# Mutating a nanobody against ribosomal protein bS18

The target was small ribosomal subunit protein bS18 from Desulfomicrobiaceae: MSQPKRKFTPRKKFCRFCDNPELPLNYKNPDVLADFITERGKIIASRVTGTCAKHQRALTREIKRARQMALLYYTATHSTDVLKKSKI

The starting binder was a nanobody of 125 residues: QVQLVESGGGLVQAGGSLRLSCAASGRTYSIMKIGWFRQAPGKEREFVAAISWISGRTYYADSVKGRFTISRDNAKNTVYLQMNSLKPEDTAVYYCAADLRGSGRDFKESYMNYWGQGTQVTVSS

Computed backbone of the complex, before any changes:
Amino acid sequence: MSQPKRKFTPRKKFCRFCDNPELPLNYKNPDVLADFITERGKIIASRVTGTCAKHQRALTREIKRARQMALLYYTATHSTDVLKKSKI
Amino acid sequence: QVQLVESGGGLVQAGGSLRLSCAASGRTYSIMKIGWFRQAPGKEREFVAAISWISGRTYYADSVKGRFTISRDNAKNTVYLQMNSLKPEDTAVYYCAADLRGSGRDFKESYMNYWGQGTQVTVSS
Repeated sequence: MSQPKRKFTPRKKFCRFCDNPELPLNYKNPDVLADFITERGKIIASRVTGTCAKHQRALTREIKRARQMALLYYTATHSTDVLKKSKI
Repeated sequence: QVQLVESGGGLVQAGGSLRLSCAASGRTYSIMKIGWFRQAPGKEREFVAAISWISGRTYYADSVKGRFTISRDNAKNTVYLQMNSLKPEDTAVYYCAADLRGSGRDFKESYMNYWGQGTQVTVSS
């Protein structure tokens, strides 16, 4: 029995932020940041999104900033939306 | 670079249901949001529903909330619009559209980067 076999399916991955420099990556644009977090408020892994290491670090930082500024919730345990609702 | 093909349109009686499909191909990894607009005769194209490509978060126009459900099949790069409780005022050409720029919650047609050819939905009374 050799090492455990890796089941590896190489996938083409392109970082959306590298591919589109105009895509806003900052805490003041929480709608864009919300596309990279789950409904439960967890930051989606770079292996899933294709985000490169540089942009993943920036994304994580800006999400944390947005949470601190109450533009994103930390979790949506009893809400279906991590985005802060605007005034009705 | 992204191609969108709609299907599932047709004629249905008021109160009935239809399911639209939008198959995406090409550089689908660049899509931020994908969704549906519709245009009735003599009217401007209006937003119907959208889904975040990555997170699965959904967005609906007020006129369709509770009646329409958007979903995505990750394996097929396909987005569905389940339309229930259809009304004659839902009669329109329905277009699939993809946003690569991260338009947030403001779903104006001018923000969409790619469009399908449209599929006709006709709801008779």

The site combined a target loop bearing Phe14 with helical residues such as Arg16, Asp19, Asp31, Asp35 and Phe36, and part of the tail around Asp81 and Leu83. All three of the nanobody's binding loops, CDR1, CDR2 and CDR3, faced this surface.

Every structure and binding outcome here was computed, and none was measured by experiment. Residues are numbered sequentially along each chain, without an antibody numbering scheme. Each design was made from, and compared with, the best one so far, called the template.

## Design 1: R27N and R101F

Both mutations removed a salt bridge: binder Arg27 in CDR1 had paired with target Asp19, and Arg101 in CDR3 with target Glu22. Predicted affinity decreased sharply, and the starting sequence remained the template. The complex could not be modelled reliably, but giving up positive charge beside acidic residues was a plausible cause.

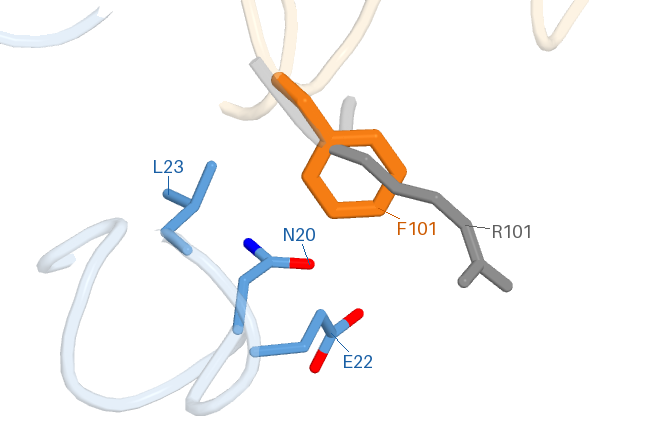
R101F is shown near target Asn20, Glu22 and Leu23, with the old side chain gray, the new one orange and target residues blue. These views use one predicted model apiece and draw its polar contacts as dashes; some don't hold up in repeat predictions, and the text doesn't count them.

## Design 2: S55N and L100V

In CDR2, binder Ser55 had rested against target Asp35. In CDR3, Leu100 had used its backbone to hydrogen-bond to target Asn20. The pair of mutations increased predicted affinity, and this design became the template.

Val100 kept the backbone bond. Asn55 stayed against target Asp35 and formed hydrogen bonds to the backbone of target Ala34, Asp35 and Ile37, while binder Ile54 also settled against Asp35. Asparagine's amide reaches farther than serine's hydroxyl, which may explain the gain, although neither mutation was tested alone. The gain came despite lost salt bridges from binder Arg57 to target Asp81 and from binder Arg105 to target Asp31.

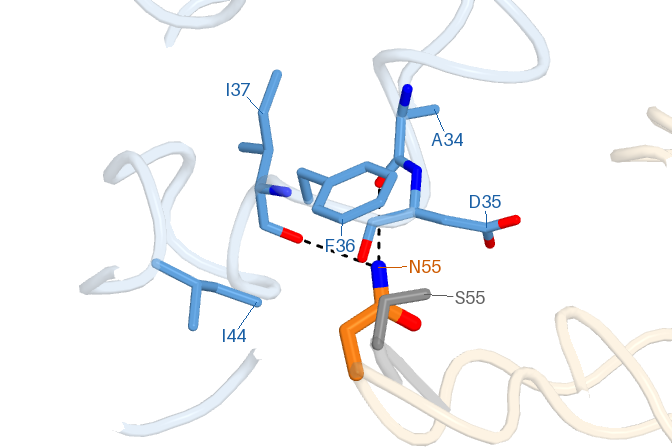
S55N is shown with target Ala34, Asp35, Phe36 and Ile37.

## Design 3: R101N and D106R

Binder Arg101 now only grazed target Asn20 and Leu23, and Asp106, also in CDR3, had no lasting contact with the target. A large decrease in predicted affinity followed, so the template was kept. No dependable structure emerged, and the sparse original contacts did not explain the loss.

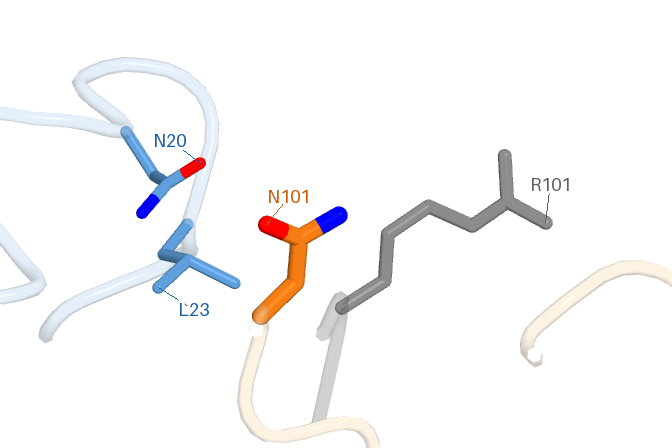
R101N is shown beside target Asn20 and Leu23.

## Design 4: S30D and G102T

Binder Ser30 in CDR1 had brushed target Arg16, while Gly102 in CDR3 had lain at the edge of target Leu23, Asp31 and Val32. Predicted affinity fell steeply, and both mutations were dropped. The binding mode was uncertain. Aspartate may have been repelled by nearby target Asp19, or the branched threonine may have crowded a space that suited glycine.

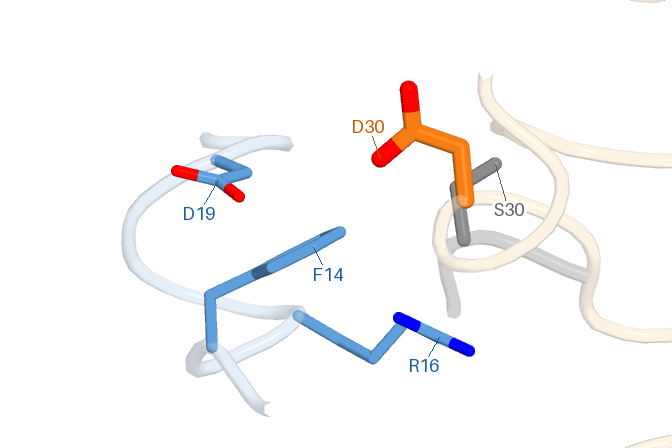
S30D is shown with target Phe14, Arg16 and Asp19.

## Design 5: M32Y and G104R

Binder Met32 in CDR1 had nestled against target Leu23, Asp35 and Phe36. Gly104 in CDR3 had made only glancing contact with target Asp31. The design was rejected with a large decrease in predicted affinity. It gave no reliable structure, but a rigid tyrosine ring might not have fitted where the flexible methionine did.

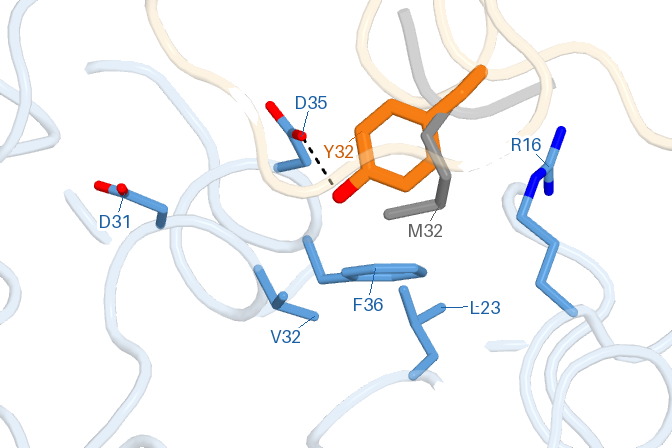
M32Y is shown among target Leu23, Val32, Asp35 and Phe36.

## Design 6: N55G, R57E and R101S

Binder Asn55 had bonded to the target backbone at Ala34, Asp35 and Ile37. Arg57, also in CDR2, had bonded to the backbone of target Ala34 and Ser79 and lain along the tail, while Arg101 had grazed target Asn20 and Leu23.

Predicted affinity decreased greatly, leaving the template unchanged. No placement was trustworthy. Glycine and glutamate lack side-chain hydrogen-bond donors, and the added negative charge probably suited this acidic site poorly.

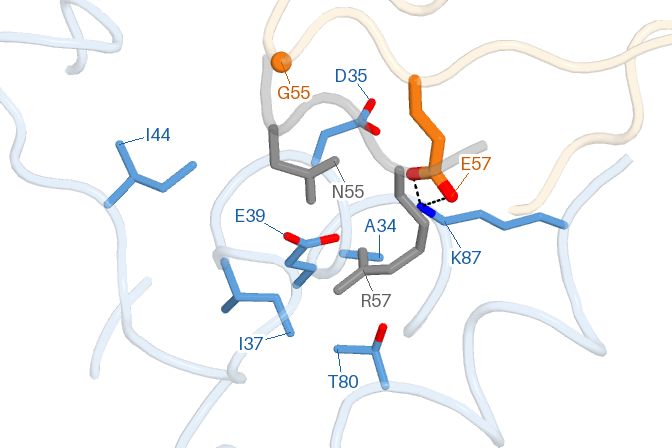
R57E and N55G are shown near target Ala34, Asp35, Ile37 and Thr80.

## Design 7: I54M and R105L

Binder Ile54 in CDR2 had sat against target Arg16, Asp35 and Phe36, and Arg105 in CDR3 against target Leu83. These mutations decreased predicted affinity markedly and were not retained.

Leu105 touched target Thr80 and Leu83. Met54 touched target Arg16 and Thr49 but left Asp35 and Phe36. Binder Met32 traded target Leu23 for Arg16, and binder Asn55 lost its bond to the target Asp35 backbone. Isoleucine's branched shape may have seated CDR2 better, though the lost arginine charge could also have mattered.

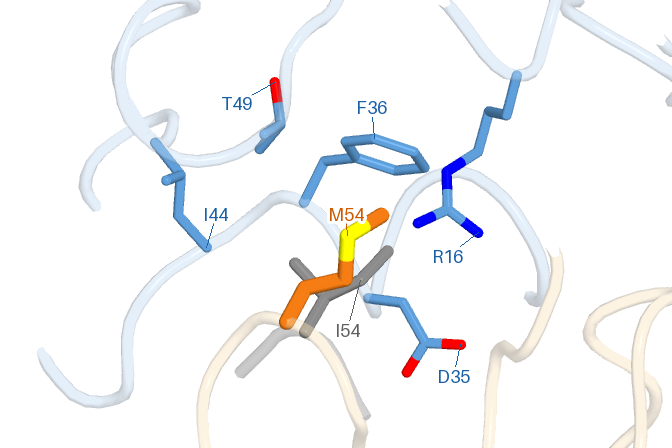
I54M is shown with target Arg16, Asp35, Phe36 and Thr49.

## Design 8: R27S, Y29A and R57F

Binder Arg27 had paired with target Asp19. Tyr29 in CDR1 had leaned on target Phe14, with a backbone hydrogen bond to target Arg16, and Arg57 had bonded to the backbone of target Ala34 and Ser79. Predicted affinity dropped far below that of the template, which stayed in place. The complex was unresolved, perhaps because charge, ring contact and hydrogen-bond donors had been removed together.

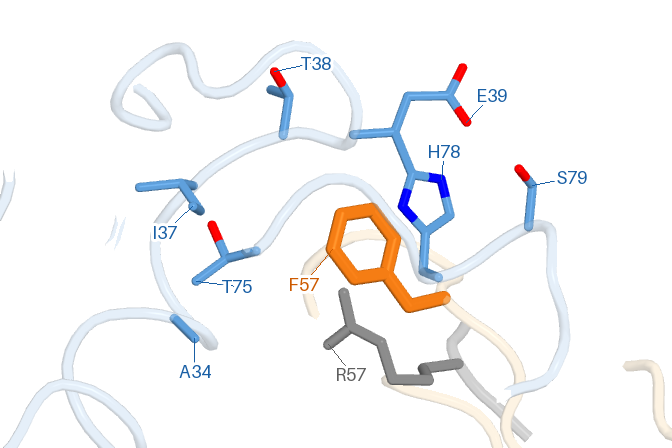
R57F is shown near target Ala34, Ile37, His78 and Ser79.

## Design 9: S30L, G104S and D106R

Binder Ser30 had only brushed target Arg16, and Gly104 target Asp31. Asp106 had made no persistent contact. Predicted affinity increased, and all three mutations entered the template.

Leu30 lay against target Arg16 and Asp19, while Ser104 and Arg106 had no stable partners. Contacts also appeared between binder Tyr29 and target Arg16, binder Met32 and target Val32, and binder Arg105 and target Asp81. Charged side chains have nonpolar stems, and covering these with leucine was the most visible explanation. The added positive charge at binder position 106 might also have helped from a distance.

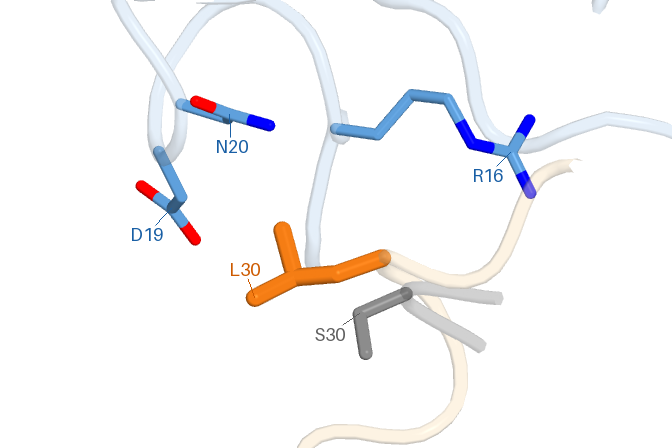
S30L is shown beside target Arg16, Asp19 and Asn20.

## Design 10: S52A and R101N

Binder Ser52 in CDR2 had hydrogen-bonded to target Asp35, and Arg101 now rested against target Glu22. With an increase in predicted affinity, this design took over as the template.

Asn101 hydrogen-bonded to target Asn20, a natural pairing of amides that may have offset the losses elsewhere. Ala52 only skimmed target Asp35, binder Ile54 left that residue, and binder Arg105 left target Asp81. Notably, the template now held both mutations rejected in Design 3, so their effect evidently depended on the surrounding sequence.

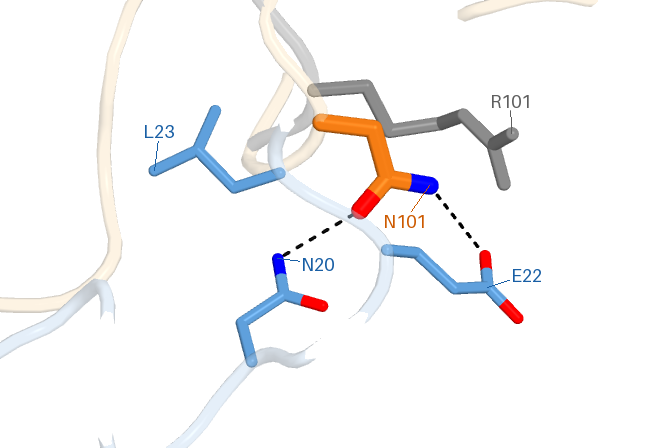
R101N is shown with target Asn20, Glu22 and Leu23.

## Design 11: R57K, N101V and G102D

In this template, binder Arg57 formed a salt bridge with target Asp81, Asn101 bonded to target Asn20, and Gly102 bordered target Leu23, Asp31 and Val32. The mutations caused a large decrease in predicted affinity and were discarded. No credible complex was obtained. Lysine kept the charge, but valine could not supply the side-chain hydrogen bond, and aspartate may have been repelled by target Asp31.

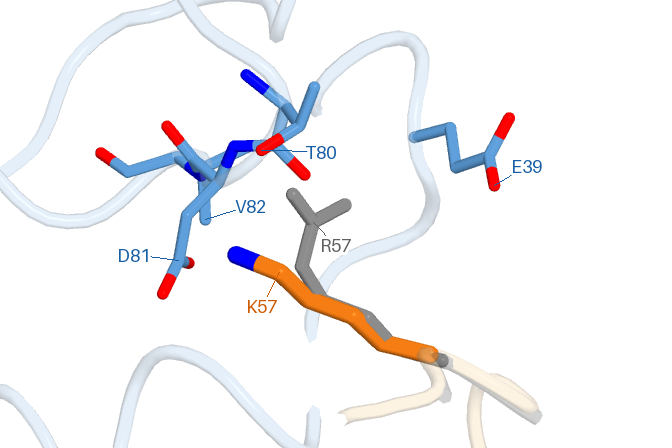
R57K is overlaid on the earlier design's pose, near target Glu39, Thr80, Asp81 and Val82.

## Design 12: L30N, M32T and G102R

Binder Leu30 had covered target Arg16 and Asp19, and Met32 had reached target Arg16, Leu23, Val32, Asp35 and Phe36. Gly102 had made only marginal contact near target Asp31.

Again predicted affinity decreased sharply, and the template stood. The structure was uncertain, but the more polar CDR1 residues probably gave up nonpolar contact. Threonine, aspartate and arginine at binder position 102 had now all accompanied large losses, suggesting limited room there.

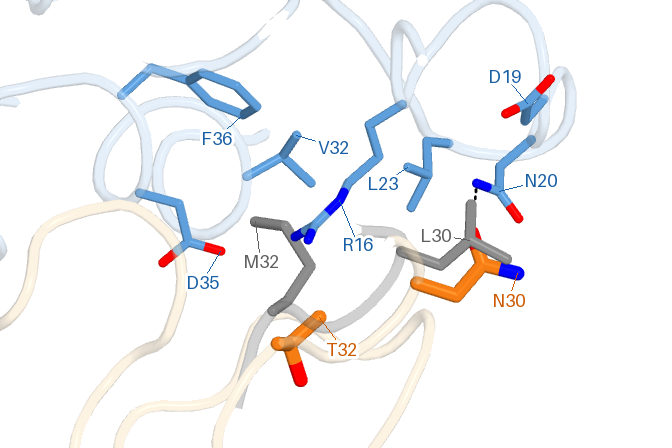
M32T and L30N are shown with target Arg16, Asp19, Leu23 and Phe36.

## Design 13: A52S, V100L and N101K

Binder Ala52 had skimmed target Asp35, while the Val100 backbone and Asn101 had bonded to target Asn20. Predicted affinity decreased, though less severely than in the preceding design, and the template was retained.

Ser52 did not recover its hydrogen bond, and Leu100 kept the backbone bond. Lys101 only grazed target Leu23, Pro24 and Val32. Binder Ile54 regained target Asp35, but binder Arg57 lost its salt bridge to target Asp81. That loss and the missing amide pairing were plausible causes.

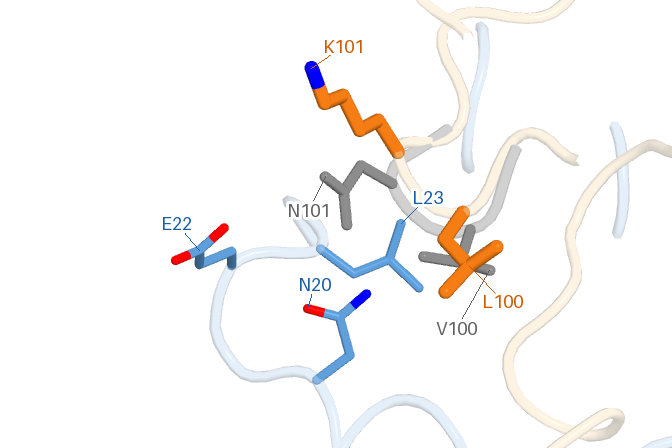
N101K and V100L are shown near target Asn20, Glu22 and Leu23.

## Design 14: Y29F and N101K

Binder Tyr29 now lay against target Phe14, Arg16 and Asp19, with a backbone bond to Arg16 and a hydrogen bond to Asp19. Asn101 bonded to target Asn20. The decrease in predicted affinity was large, and neither mutation was kept.

Phe29 retained the backbone bond and touched target Phe14 and Asp19 but, lacking a hydroxyl, no longer bonded to Asp19. Binder Leu30 and Ile31 lost their hold on target Arg16, and binder Arg105 left target Leu83. A new salt bridge from Lys101 to target Glu22 apparently could not compensate.

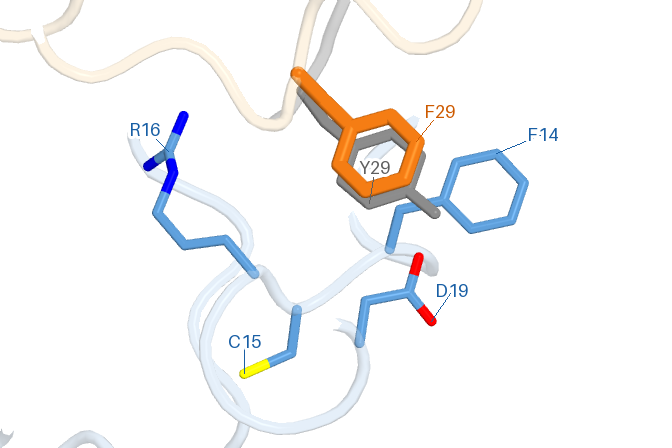
Y29F is shown with target Phe14, Cys15, Arg16 and Asp19.

## Design 15: Y29G and K33R

Binder Tyr29 had spanned target Phe14, Arg16 and Asp19, and Lys33 in CDR1 had formed a salt bridge with target Asp35. Predicted affinity decreased heavily, so the template was unchanged.

Arg33 kept the bridge and added a bond to the target Asp31 backbone, whereas Gly29 kept only its backbone bond. Binder Leu30 shifted from target Arg16 to Phe14, and binder Arg57 and Arg105 released target Asp81 and Leu83, respectively. The missing ring seemed the likelier cause.

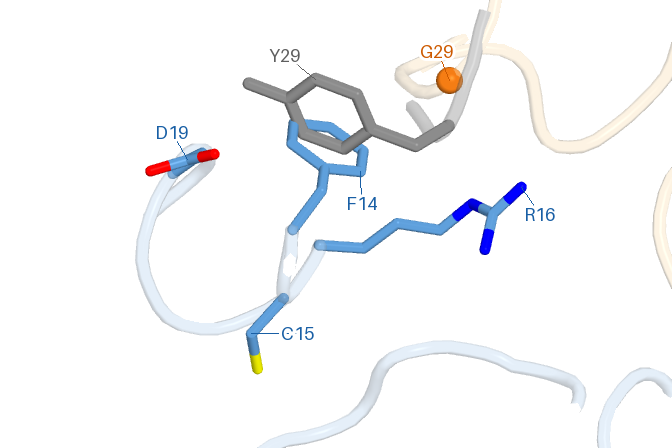
Y29G is shown beside target Phe14, Cys15, Arg16 and Asp19.

## Design 16: Y29R and R105K

Binder Tyr29 had contacted the target patch of Phe14, Arg16 and Asp19. Arg105 had touched target Leu83 and formed a salt bridge with target Asp31. A steep decrease in predicted affinity ruled out this pair.

Arg29 kept the contact with target Phe14 and the backbone bond but did not engage Asp19. Lys105 touched target Asp31 without a salt bridge, and the bridge from binder Arg57 to target Asp81 disappeared. Positive charge alone was apparently no substitute for the right shape.

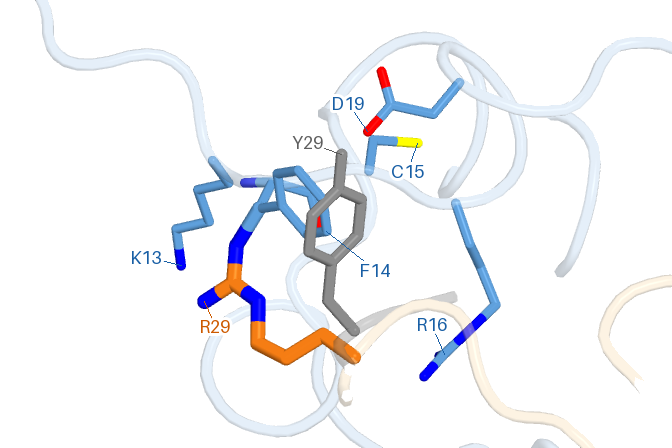
Y29R is shown with target Lys13, Phe14, Arg16 and Asp19.

## Design 17: Y29S, Y59V and R105L

Binder Tyr29 had covered target Phe14, Arg16 and Asp19, Tyr59 in CDR2 had brushed target Asp35 and Asp81, and Arg105 had linked target Asp31 and Leu83. Predicted affinity was greatly decreased, and the mutations were set aside.

Ser29 preserved the hydrogen bonds and the contact with target Phe14, but covered less surface. Val59 and Leu105 found no lasting partners. Binder Leu30, Arg57 and Asn101 lost interactions with target Arg16, Asp81 and Asn20, respectively. With losses so widespread, no single cause stood out.

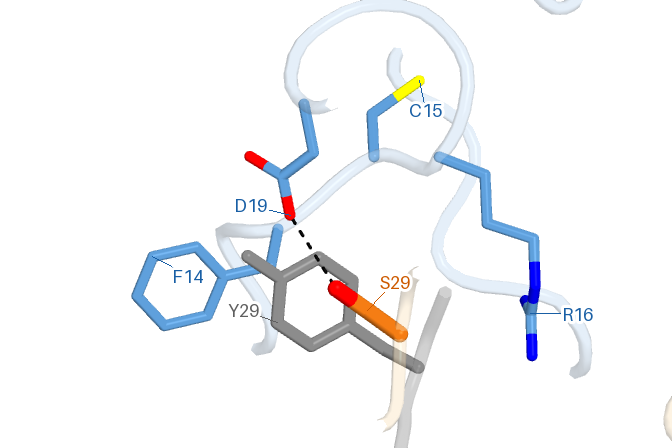
Y29S is shown near target Phe14, Cys15, Arg16 and Asp19.

## Design 18: Y29V, V100S and R105I

Binder Tyr29 had engaged target Phe14, Arg16 and Asp19, the Val100 backbone had bonded to target Asn20, and Arg105 had contacted target Asp31 and Leu83. This combination also gave a large decrease in predicted affinity and was not adopted. Its binding mode could not be established, but valine lacked tyrosine's ring and hydroxyl, and isoleucine could not form a salt bridge.

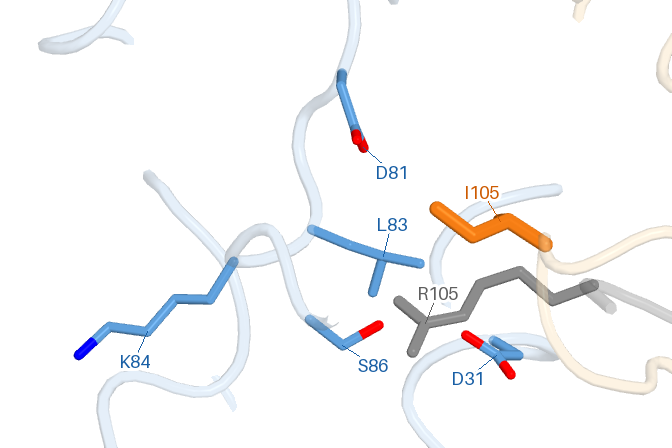
R105I is shown with target Asp31, Asp81 and Leu83.

## The resulting binder

Design 10 was the best overall, with a confidently modelled interface and a large increase in predicted affinity over the start. It carried S30L, S52A, S55N, L100V, R101N, G104S and D106R.

Its sequence was: QVQLVESGGGLVQAGGSLRLSCAASGRTYLIMKIGWFRQAPGKEREFVAAIAWINGRTYYADSVKGRFTISRDNAKNTVYLQMNSLKPEDTAVYYCAADVNGSSRRFKESYMNYWGQGTQVTVSS

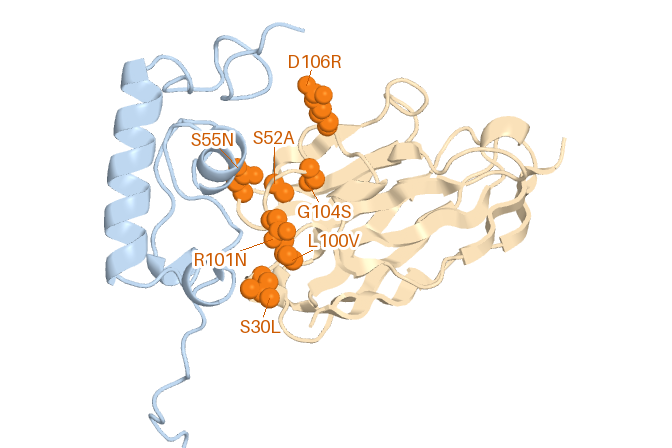
The final complex is shown with the target pale blue, the binder pale orange and side chains that differ from the start as orange spheres.

## What the target wants from a binder

Because mutations always came in groups, preferences at single positions remain inferences. In CDR1, the predictions favored a ring with a hydroxyl, Tyr29, over target Phe14, Arg16 and Asp19, with nonpolar Leu30 beside it and flexible Met32 against target Leu23, Val32 and Phe36. In CDR2, they favored branched Ile54 against target Arg16 and Phe36, and the amide of Asn55 along the target backbone at Ala34, Asp35 and Ile37. In CDR3, they favored Asn101 and the Val100 backbone bonding to target Asn20, given the other retained mutations.

Around these, the preferred model placed positive side chains opposite target aspartates: binder Arg27 at Asp19, Lys33 at Asp35, Arg57 at Asp81 and Arg105 at Asp31. The predictions argued against replacing binder Tyr29, Met32 or Arg105, enlarging Gly102, or adding acidic residues at the interface. They did not reward every salt bridge, and favored charge when it came with close packing and well-placed hydrogen bonds.